Swapping residues in a nanobody against an FHA domain-containing protein

The target is an FHA domain-containing protein from Corynebacterium, and the binder is a nanobody.

Target sequence, which may be one domain of the protein: MRATVEISSIDDVPEALRALTDREPSEWVALRAVDTTPGGKLRVYAGRLAGRHQPGPNGTLAAELRVAPGAQVTVWVESGHEHYVLAQSEGLRLDGTALERGQVGRIAAGHLAVTLRNTGEETGRALLFGRVS

Starting nanobody, numbered sequentially from its first residue: QVQLQESGGGLVQAGGSLRLSCTYSGQTSGTDGFGWFRQAPGKERETVATIQTEDGYAQYADAVKGRFTISRDNAKDTVYLEMNSLKPEDTAVYYCASIHFDRSGVPKVNWGQGTQVTVSS

Structure prediction before any mutation:
Amino acid sequence: MRATVEISSIDDVPEALRALTDREPSEWVALRAVDTTPGGKLRVYAGRLAGRHQPGPNGTLAAELRVAPGAQVTVWVESGHEHYVLAQSEGLRLDGTALERGQVGRIAAGHLAVTLRNTGEETGRALLFGRVS
Amino acid sequence: QVQLQESGGGLVQAGGSLRLSCTYSGQTSGTDGFGWFRQAPGKERETVATIQTEDGYAQYADAVKGRFTISRDNAKDTVYLEMNSLKPEDTAVYYCASIHFDRSGVPKVNWGQGTQVTVSS
Repeated sequence: MRATVEISSIDDVPEALRALTDREPSEWVALRAVDTTPGGKLRVYAGRLAGRHQPGPNGTLAAELRVAPGAQVTVWVESGHEHYVLAQSEGLRLDGTALERGQVGRIAAGHLAVTLRNTGEETGRALLFGRVS
Repeated sequence: QVQLQESGGGLVQAGGSLRLSCTYSGQTSGTDGFGWFRQAPGKERETVATIQTEDGYAQYADAVKGRFTISRDNAKDTVYLEMNSLKPEDTAVYYCASIHFDRSGVPKVNWGQGTQVTVSS
């Protein structure tokens, strides 16, 4: 089932999660697009995602995503977490909801994955946060 | 369409162990992952564990981390859930599921029939 995305702002993301992006990230891992390869990549500042991990507080996730122009990636997430996606570029859609640069999409716990589509002509950039809900 | 058949449920005492099996068949091309879900009476169905077909990466609900292990034997078309240190709150109907993301990234979930697990105190 596609997630319902609540539009919010960076101030609604817990500061403890935002601070995790100051940590040393993992190596990049490639993300396969639905119809094309490669579709994007991610790296993890804290928690576990897509086979990458970094130490961090229990029940937290902080990651950086890059999505190629015109590509769409689906990322498996922990369903017990709520998630926040901060758009850092134009043209991003989170689970079908457009996010303007600087906007945050919030997804309540209960979902297996998030899907990020880049409709723009430049590399899409986003941060993904999660915490146990 | 993927067909799923669970087995291995039953009655077990608290602290005990149980292994669930899920044999899948039919059109399995395009399957992105499998999962075990559970539903206790009067509660919503919840994710217990998932496993991705591409690299075997597994994820677990917090309530079962360290006690349950999901695995997949691709040669036998079977997904397993090994449950250890069972607690009465693990009592539920357990469902195997296959998960496929369509071209829009929308998850399509095929459910099995379910198998009852009852943990007595």

Everything said here about structure and binding comes from computer prediction, and none of it has been measured in the laboratory.

Trial 1 makes the swap R103S. Each trial changes the template, meaning the best design so far, which at this point is the starting nanobody. R103 sits in CDR3, where its backbone hydrogen-bonds to the target's Q72; its long, charged side chain has no listed contact of its own. The variant scores level with the template, which stays as it is. S103 keeps the backbone bond to Q72. That bond doesn't depend on the side chain, which probably explains why so large a trim changes so little.

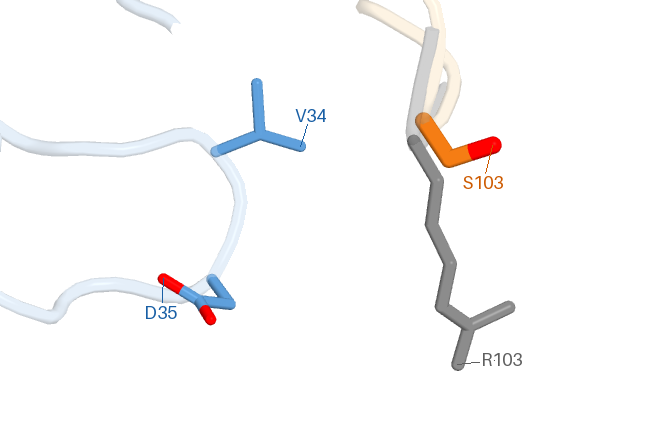
Close-up of R103S, with the old side chain in gray, the new one in orange and the target's V34 and D35 in blue. The close-ups each come from a single predicted structure, whose polar contacts are dashed; only those that persist from model to model count as bonds in the text.

Trial 2 moves one residue along CDR3 with S104G. S104 also meets the target through its backbone, which hydrogen-bonds to the target's R2. By the model, the glycine variant is neither more nor less likely to bind, and the template is kept. G104 makes the same backbone bond to R2, so the serine's small hydroxyl group seems to add little here.

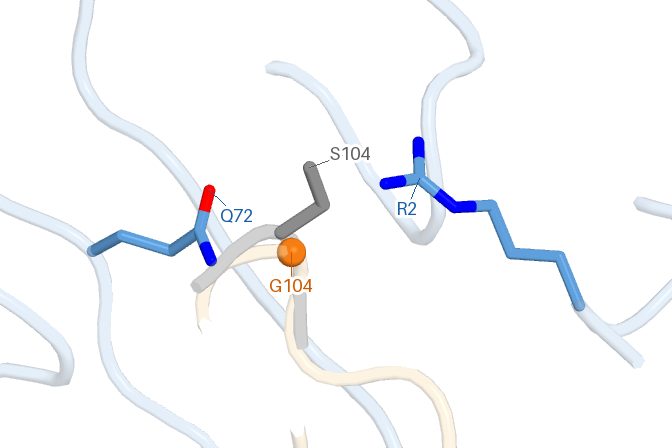
Close-up of S104G beside the target's R2 and Q72.

Trial 3 returns to position 103 with R103W, which puts a large, flat aromatic ring where the arginine was. The residue it replaces still has its backbone bond to the target's Q72. This variant is predicted to bind much more weakly, and it is dropped. W103 now packs against the target's V34 and D35, but the bond to Q72 is gone, the whole pose shifts, and the binder's Y57 loses its packing on G51. The ring is probably too bulky for the loop to keep its original placement.

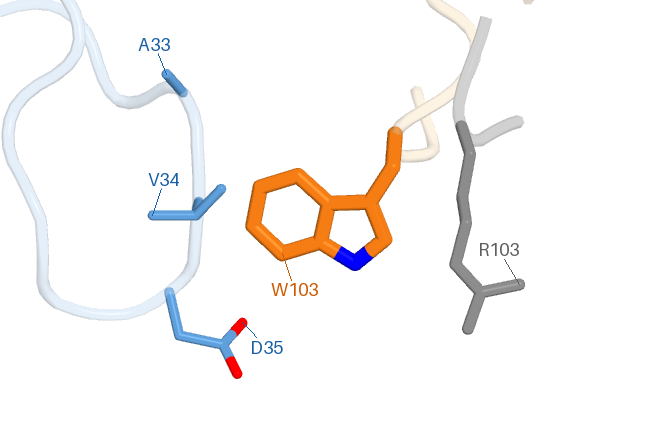
Close-up of R103W beside the target's A33, V34 and D35.

Trial 4 turns to CDR2 with T50R. T50 is a small residue resting against the target's W76, and the swap replaces it with a long, positively charged one. The variant scores far below the template and is not carried forward. The model can't place it with any confidence, so there are no new contacts to read. A likely reason is size: arginine needs much more room than threonine does.

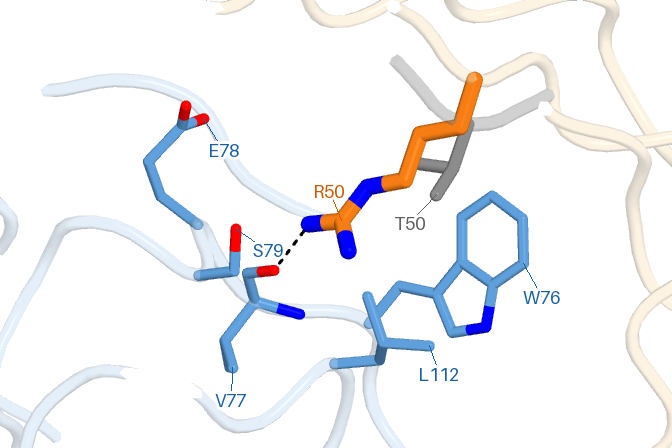
Close-up of T50R beside the target's W76, V77, E78, S79 and L112.

Trial 5 stays in CDR2 with A58T. A58 has no steady contact with the target, and threonine is only slightly larger, with a hydroxyl group added. The swap is expected to enhance affinity by a clear margin, so T58 joins the template. T58 itself only grazes the target's R48. More changes around it: E54 now packs on the target's R32, the side chain of Q59 hydrogen-bonds to the backbone of W76, and D62 hydrogen-bonds to H81, while D32 gives up its salt bridge with R32. The gain may come from this rearrangement more than from T58's own light touch.

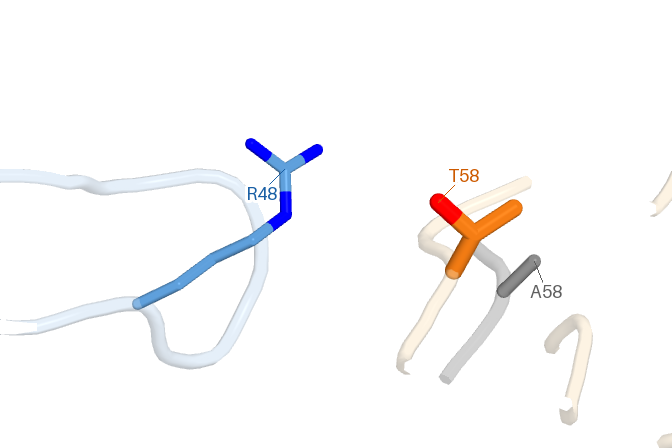
Close-up of A58T beside the target's R48.

Trial 6 tests R103K. In the new template, R103 forms a salt bridge with the target's D35 as well as its backbone bond to Q72. Lysine keeps the positive charge on a differently shaped side chain. The two designs come out about even, and the template doesn't change. K103 holds the backbone bond to Q72 but not the salt bridge, which suggests that the link to D35 contributes little to the predicted binding.

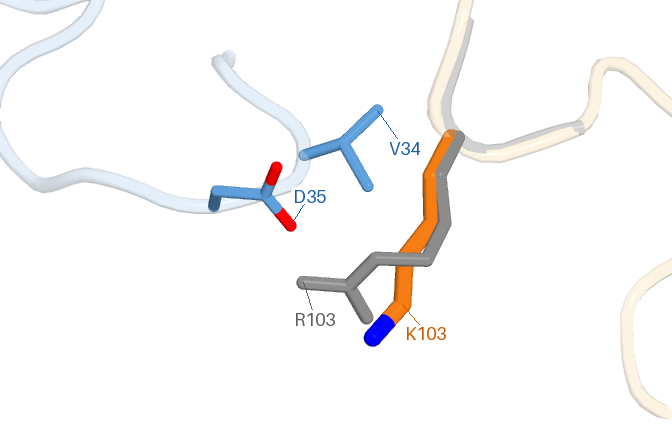
Close-up of R103K beside the target's V34 and D35.

Trial 7 reverses a charge in CDR1 with D32R. Since T58 came in, D32 has only brushed the target's W76. The variant is less likely to bind, by the model, and it is set aside. The binder's new R32 packs on W76 but lies close to the target's own R32, which is also positive. The pose shifts: Y57 gains contacts with R48 and E78, and D55 gains one with the backbone of G51, while F37 loses L112, T47 loses S79 and E54 no longer packs on the target's R32. Repulsion between the two arginines is a plausible cause.

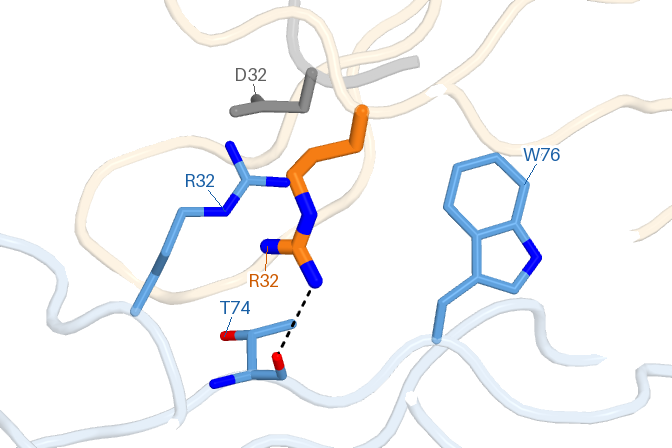
Close-up of D32R beside the target's R32, T74 and W76.

Trial 8 swaps E54D in CDR2. E54 packs on the target's R32 and forms a salt bridge with it. Aspartate carries the same negative charge on a side chain one carbon shorter. The variant scores below the template, so E54 stays. D54 makes only faint contact with R32, and the hydrogen bonds from Q59 to the backbone of W76 and from D62 to H81 are lost as well. The shorter side chain probably falls short of the arginine.

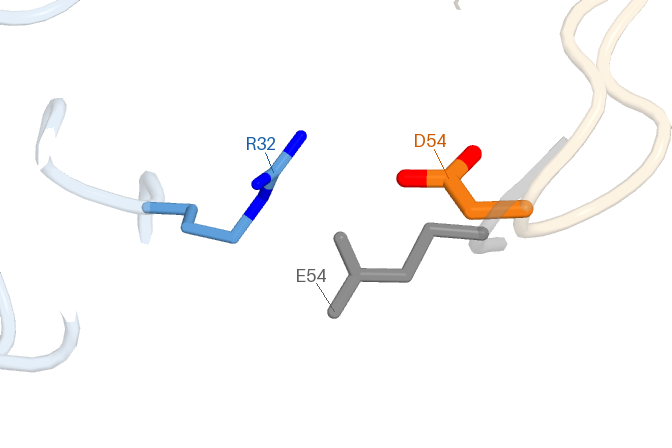
Close-up of E54D beside the target's R32.

Trial 9 asks the same position a different question with E54I, which removes the charge and leaves a greasy side chain facing the target's R32. This swap is expected to reduce affinity severely, and it is rejected. I54 has no steady contact with the target, and the bonds from Q59 and D62 disappear as they did with aspartate. With no negative charge, nothing at position 54 can pair with the arginine, which fits a larger drop than the one seen with D54.

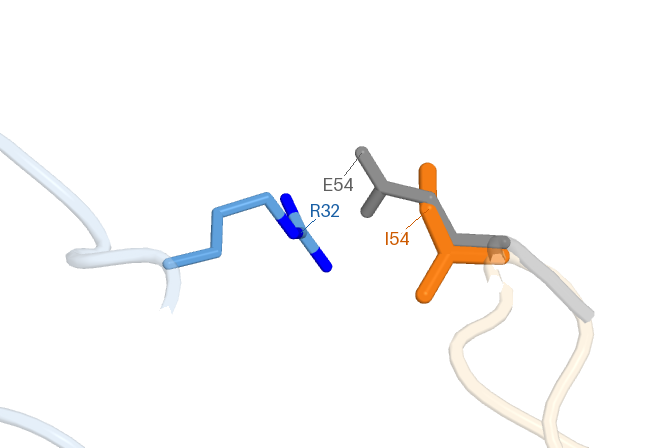
Close-up of E54I beside the target's R32.

Trial 10 goes back to CDR1 with D32K, the other common way to make this position positive. D32 is still only brushing the target's W76. The lysine variant is predicted to bind more weakly, and the template stands. K32 packs on W76, and Y57 picks up contacts with R48 and E78, but the pose shifts and the contacts of F37 with L112, T47 with S79 and T50 with W76 are lost. As with arginine, a positive charge on this side of the binder may sit poorly near the target's R32.

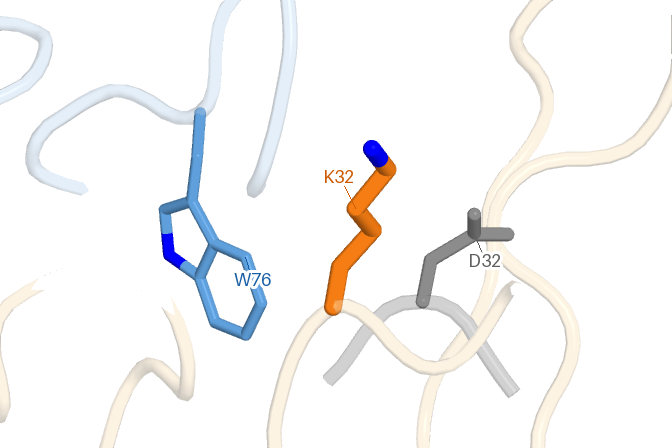
Close-up of D32K beside the target's W76.

Trial 11 changes the CDR3 residue I99 with the swap I99Y. I99 is a compact, greasy side chain packed against the target's W76 and L112, and tyrosine is larger, aromatic and partly polar. The variant falls far below the template and goes no further. The model finds no pose it trusts, so the new contacts are unknown. Tyrosine's extra bulk is the likeliest problem.

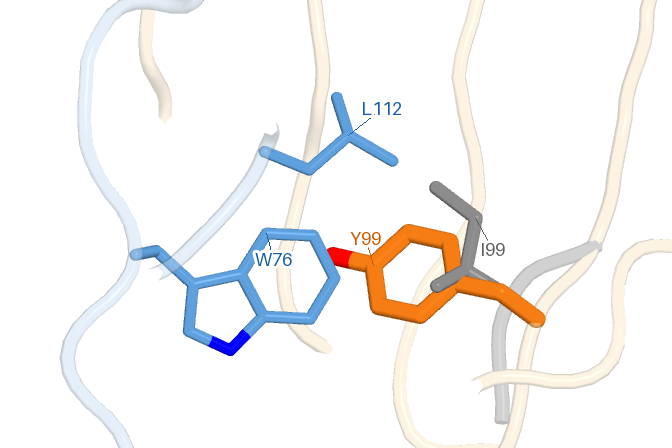
Close-up of I99Y, with the variant laid onto the earlier design's pose, beside the target's W76 and L112.

Trial 12 swaps another greasy CDR3 residue, F101M. F101 packs its ring on the target's T74, W76 and A113. Methionine is also greasy, but flexible and not aromatic. By the model, the variant is less likely to bind, and F101 is retained. M101 touches the same three residues, and Y57 and G105 even gain hydrogen bonds, to the backbone of A50 and to T115. The contact list therefore doesn't explain the loss, though the missing aromatic ring may matter.

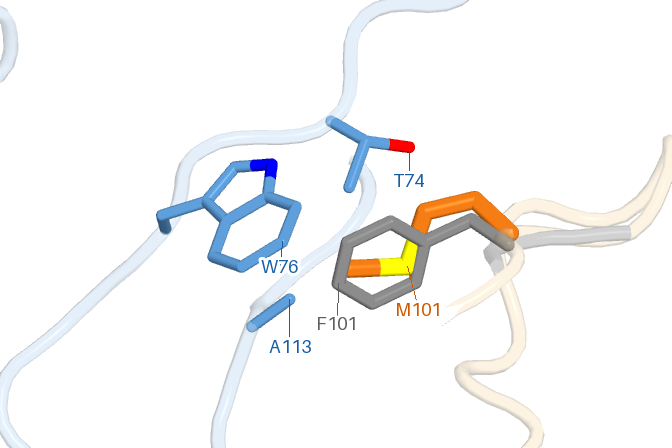
Close-up of F101M beside the target's T74, W76 and A113.

Trial 13 makes the swap G33L in CDR1. G33 has no side chain and lies just within reach of the target's W76, so leucine adds a greasy group where there was none. The variant is predicted to bind far more weakly, and the glycine remains. No trustworthy pose comes back. The spot probably has no room for a side chain as large as leucine's.

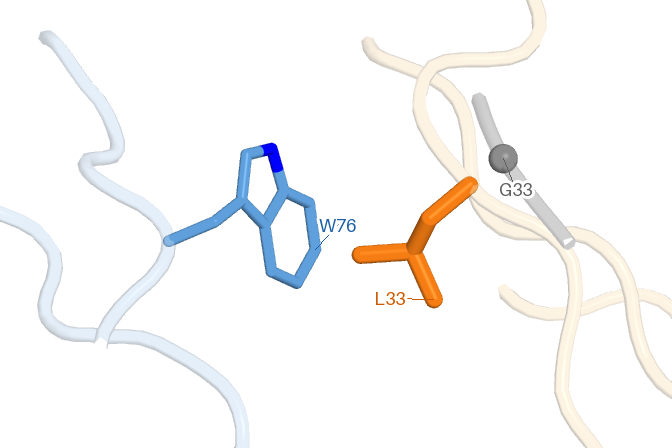
Close-up of G33L beside the target's W76.

Trial 14 revisits position 58 with T58Y. T58 merely grazes the target's R48, and tyrosine offers a long aromatic side chain ending in a hydroxyl group. The variant scores clearly above the template, and Y58 is carried forward. Y58 both packs on R48 and hydrogen-bonds to it. Next to it, the side chain of Q59 trades its bond to the backbone of W76 for one to the backbone of R48, and packs on E78. Tyrosine's size and its polar end probably let it engage the arginine in both ways.

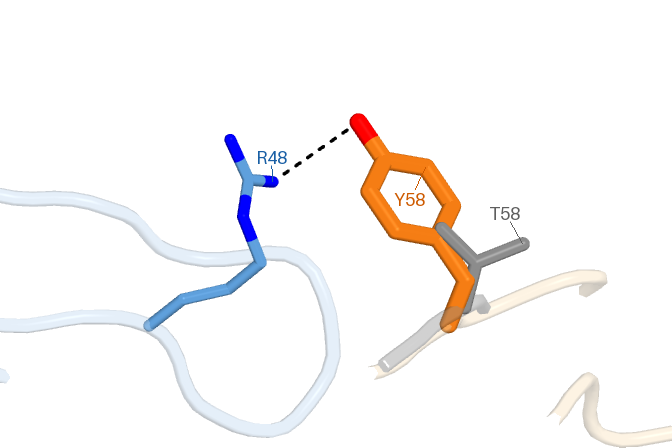
Close-up of T58Y beside the target's R48.

Trial 15 swaps Q52M in CDR2. Q52 packs on the target's W76, and methionine is similar in length but lacks the polar amide. The swap is expected to reduce affinity greatly, so Q52 is kept. M52 still packs on W76, while E54 loses its packing on R32 and R103 its salt bridge with D35. Losing that salt bridge cost nothing when lysine replaced R103, so these contacts don't fully account for so large a drop. The missing amide may be part of it.

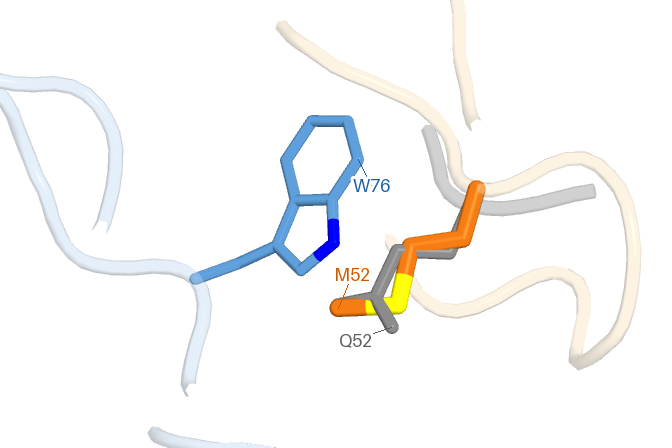
Close-up of Q52M beside the target's W76.

Trial 16 makes the swap S104H in CDR3. In the current template, S104 is only in light contact with the target's R2, Q72 and T115. Histidine is larger and can form hydrogen bonds through its ring. The variant ranks about equal to the template, which is left unchanged. H104 bonds to R2 through both its backbone and its side chain, while R103 loses its salt bridge with D35. The added bonds bring no predicted gain, and the contacts don't show why.

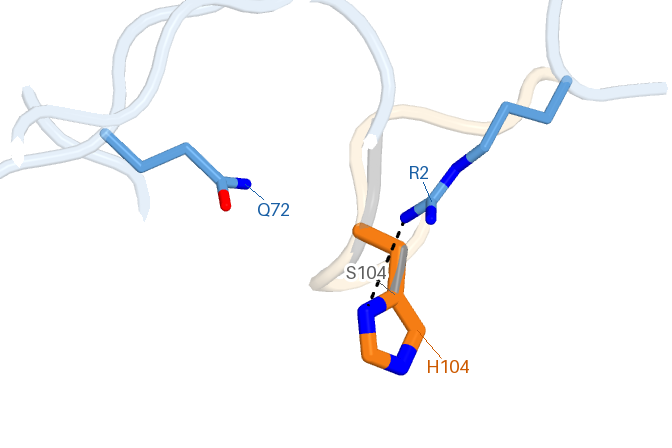
Close-up of S104H beside the target's R2 and Q72.

The best design overall is the one from trial 14. It differs from the starting nanobody at a single position, A58Y, reached by way of threonine, and it is predicted to bind far more tightly than the start.

Final design: QVQLQESGGGLVQAGGSLRLSCTYSGQTSGTDGFGWFRQAPGKERETVATIQTEDGYYQYADAVKGRFTISRDNAKDTVYLEMNSLKPEDTAVYYCASIHFDRSGVPKVNWGQGTQVTVSS

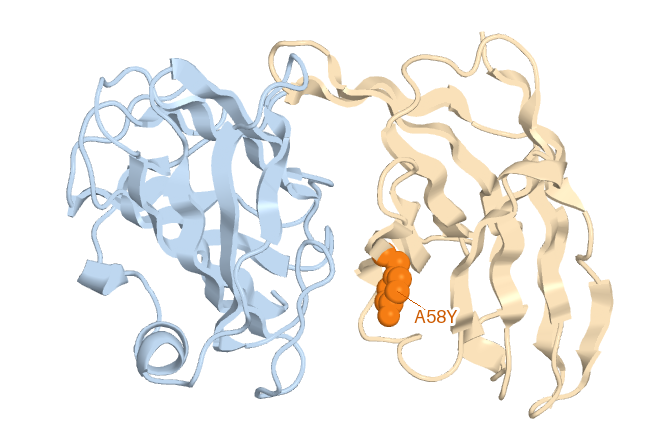
The whole final complex, with the target in pale blue, the binder in pale orange and the side chain that differs from the start shown as orange spheres.

What the predictions favor on this target is a greasy center with charged and polar contacts around it. At the center, I99 and F101 pack around W76, with I99 also reaching L112 and F101 reaching T74 and A113. Position 99 favors a compact greasy side chain over tyrosine, and position 101 favors phenylalanine over methionine. T50 and Q52 also lie against W76: arginine fails at 50, and methionine fails at 52 even though it keeps the contact.

Around the center, the target's arginines reward a matched partner. Position 58 does best with tyrosine, which can both pack on R48 and hydrogen-bond to it. Position 54 needs a negative charge at glutamate's length to meet R32, since aspartate does worse and isoleucine much worse. Position 32 should not be made positive.

Some positions matter less. Position 103 accepts arginine, serine or lysine but not tryptophan, and position 104 accepts serine, glycine or histidine, so neither looks like a promising place to gain affinity. Bulk is the main thing to avoid where space seems tight, above all at G33, T50 and I99. F37, T47, Y57, K65 and V106 also touch the target in the final model, but no trial changes them, so their importance remains untested.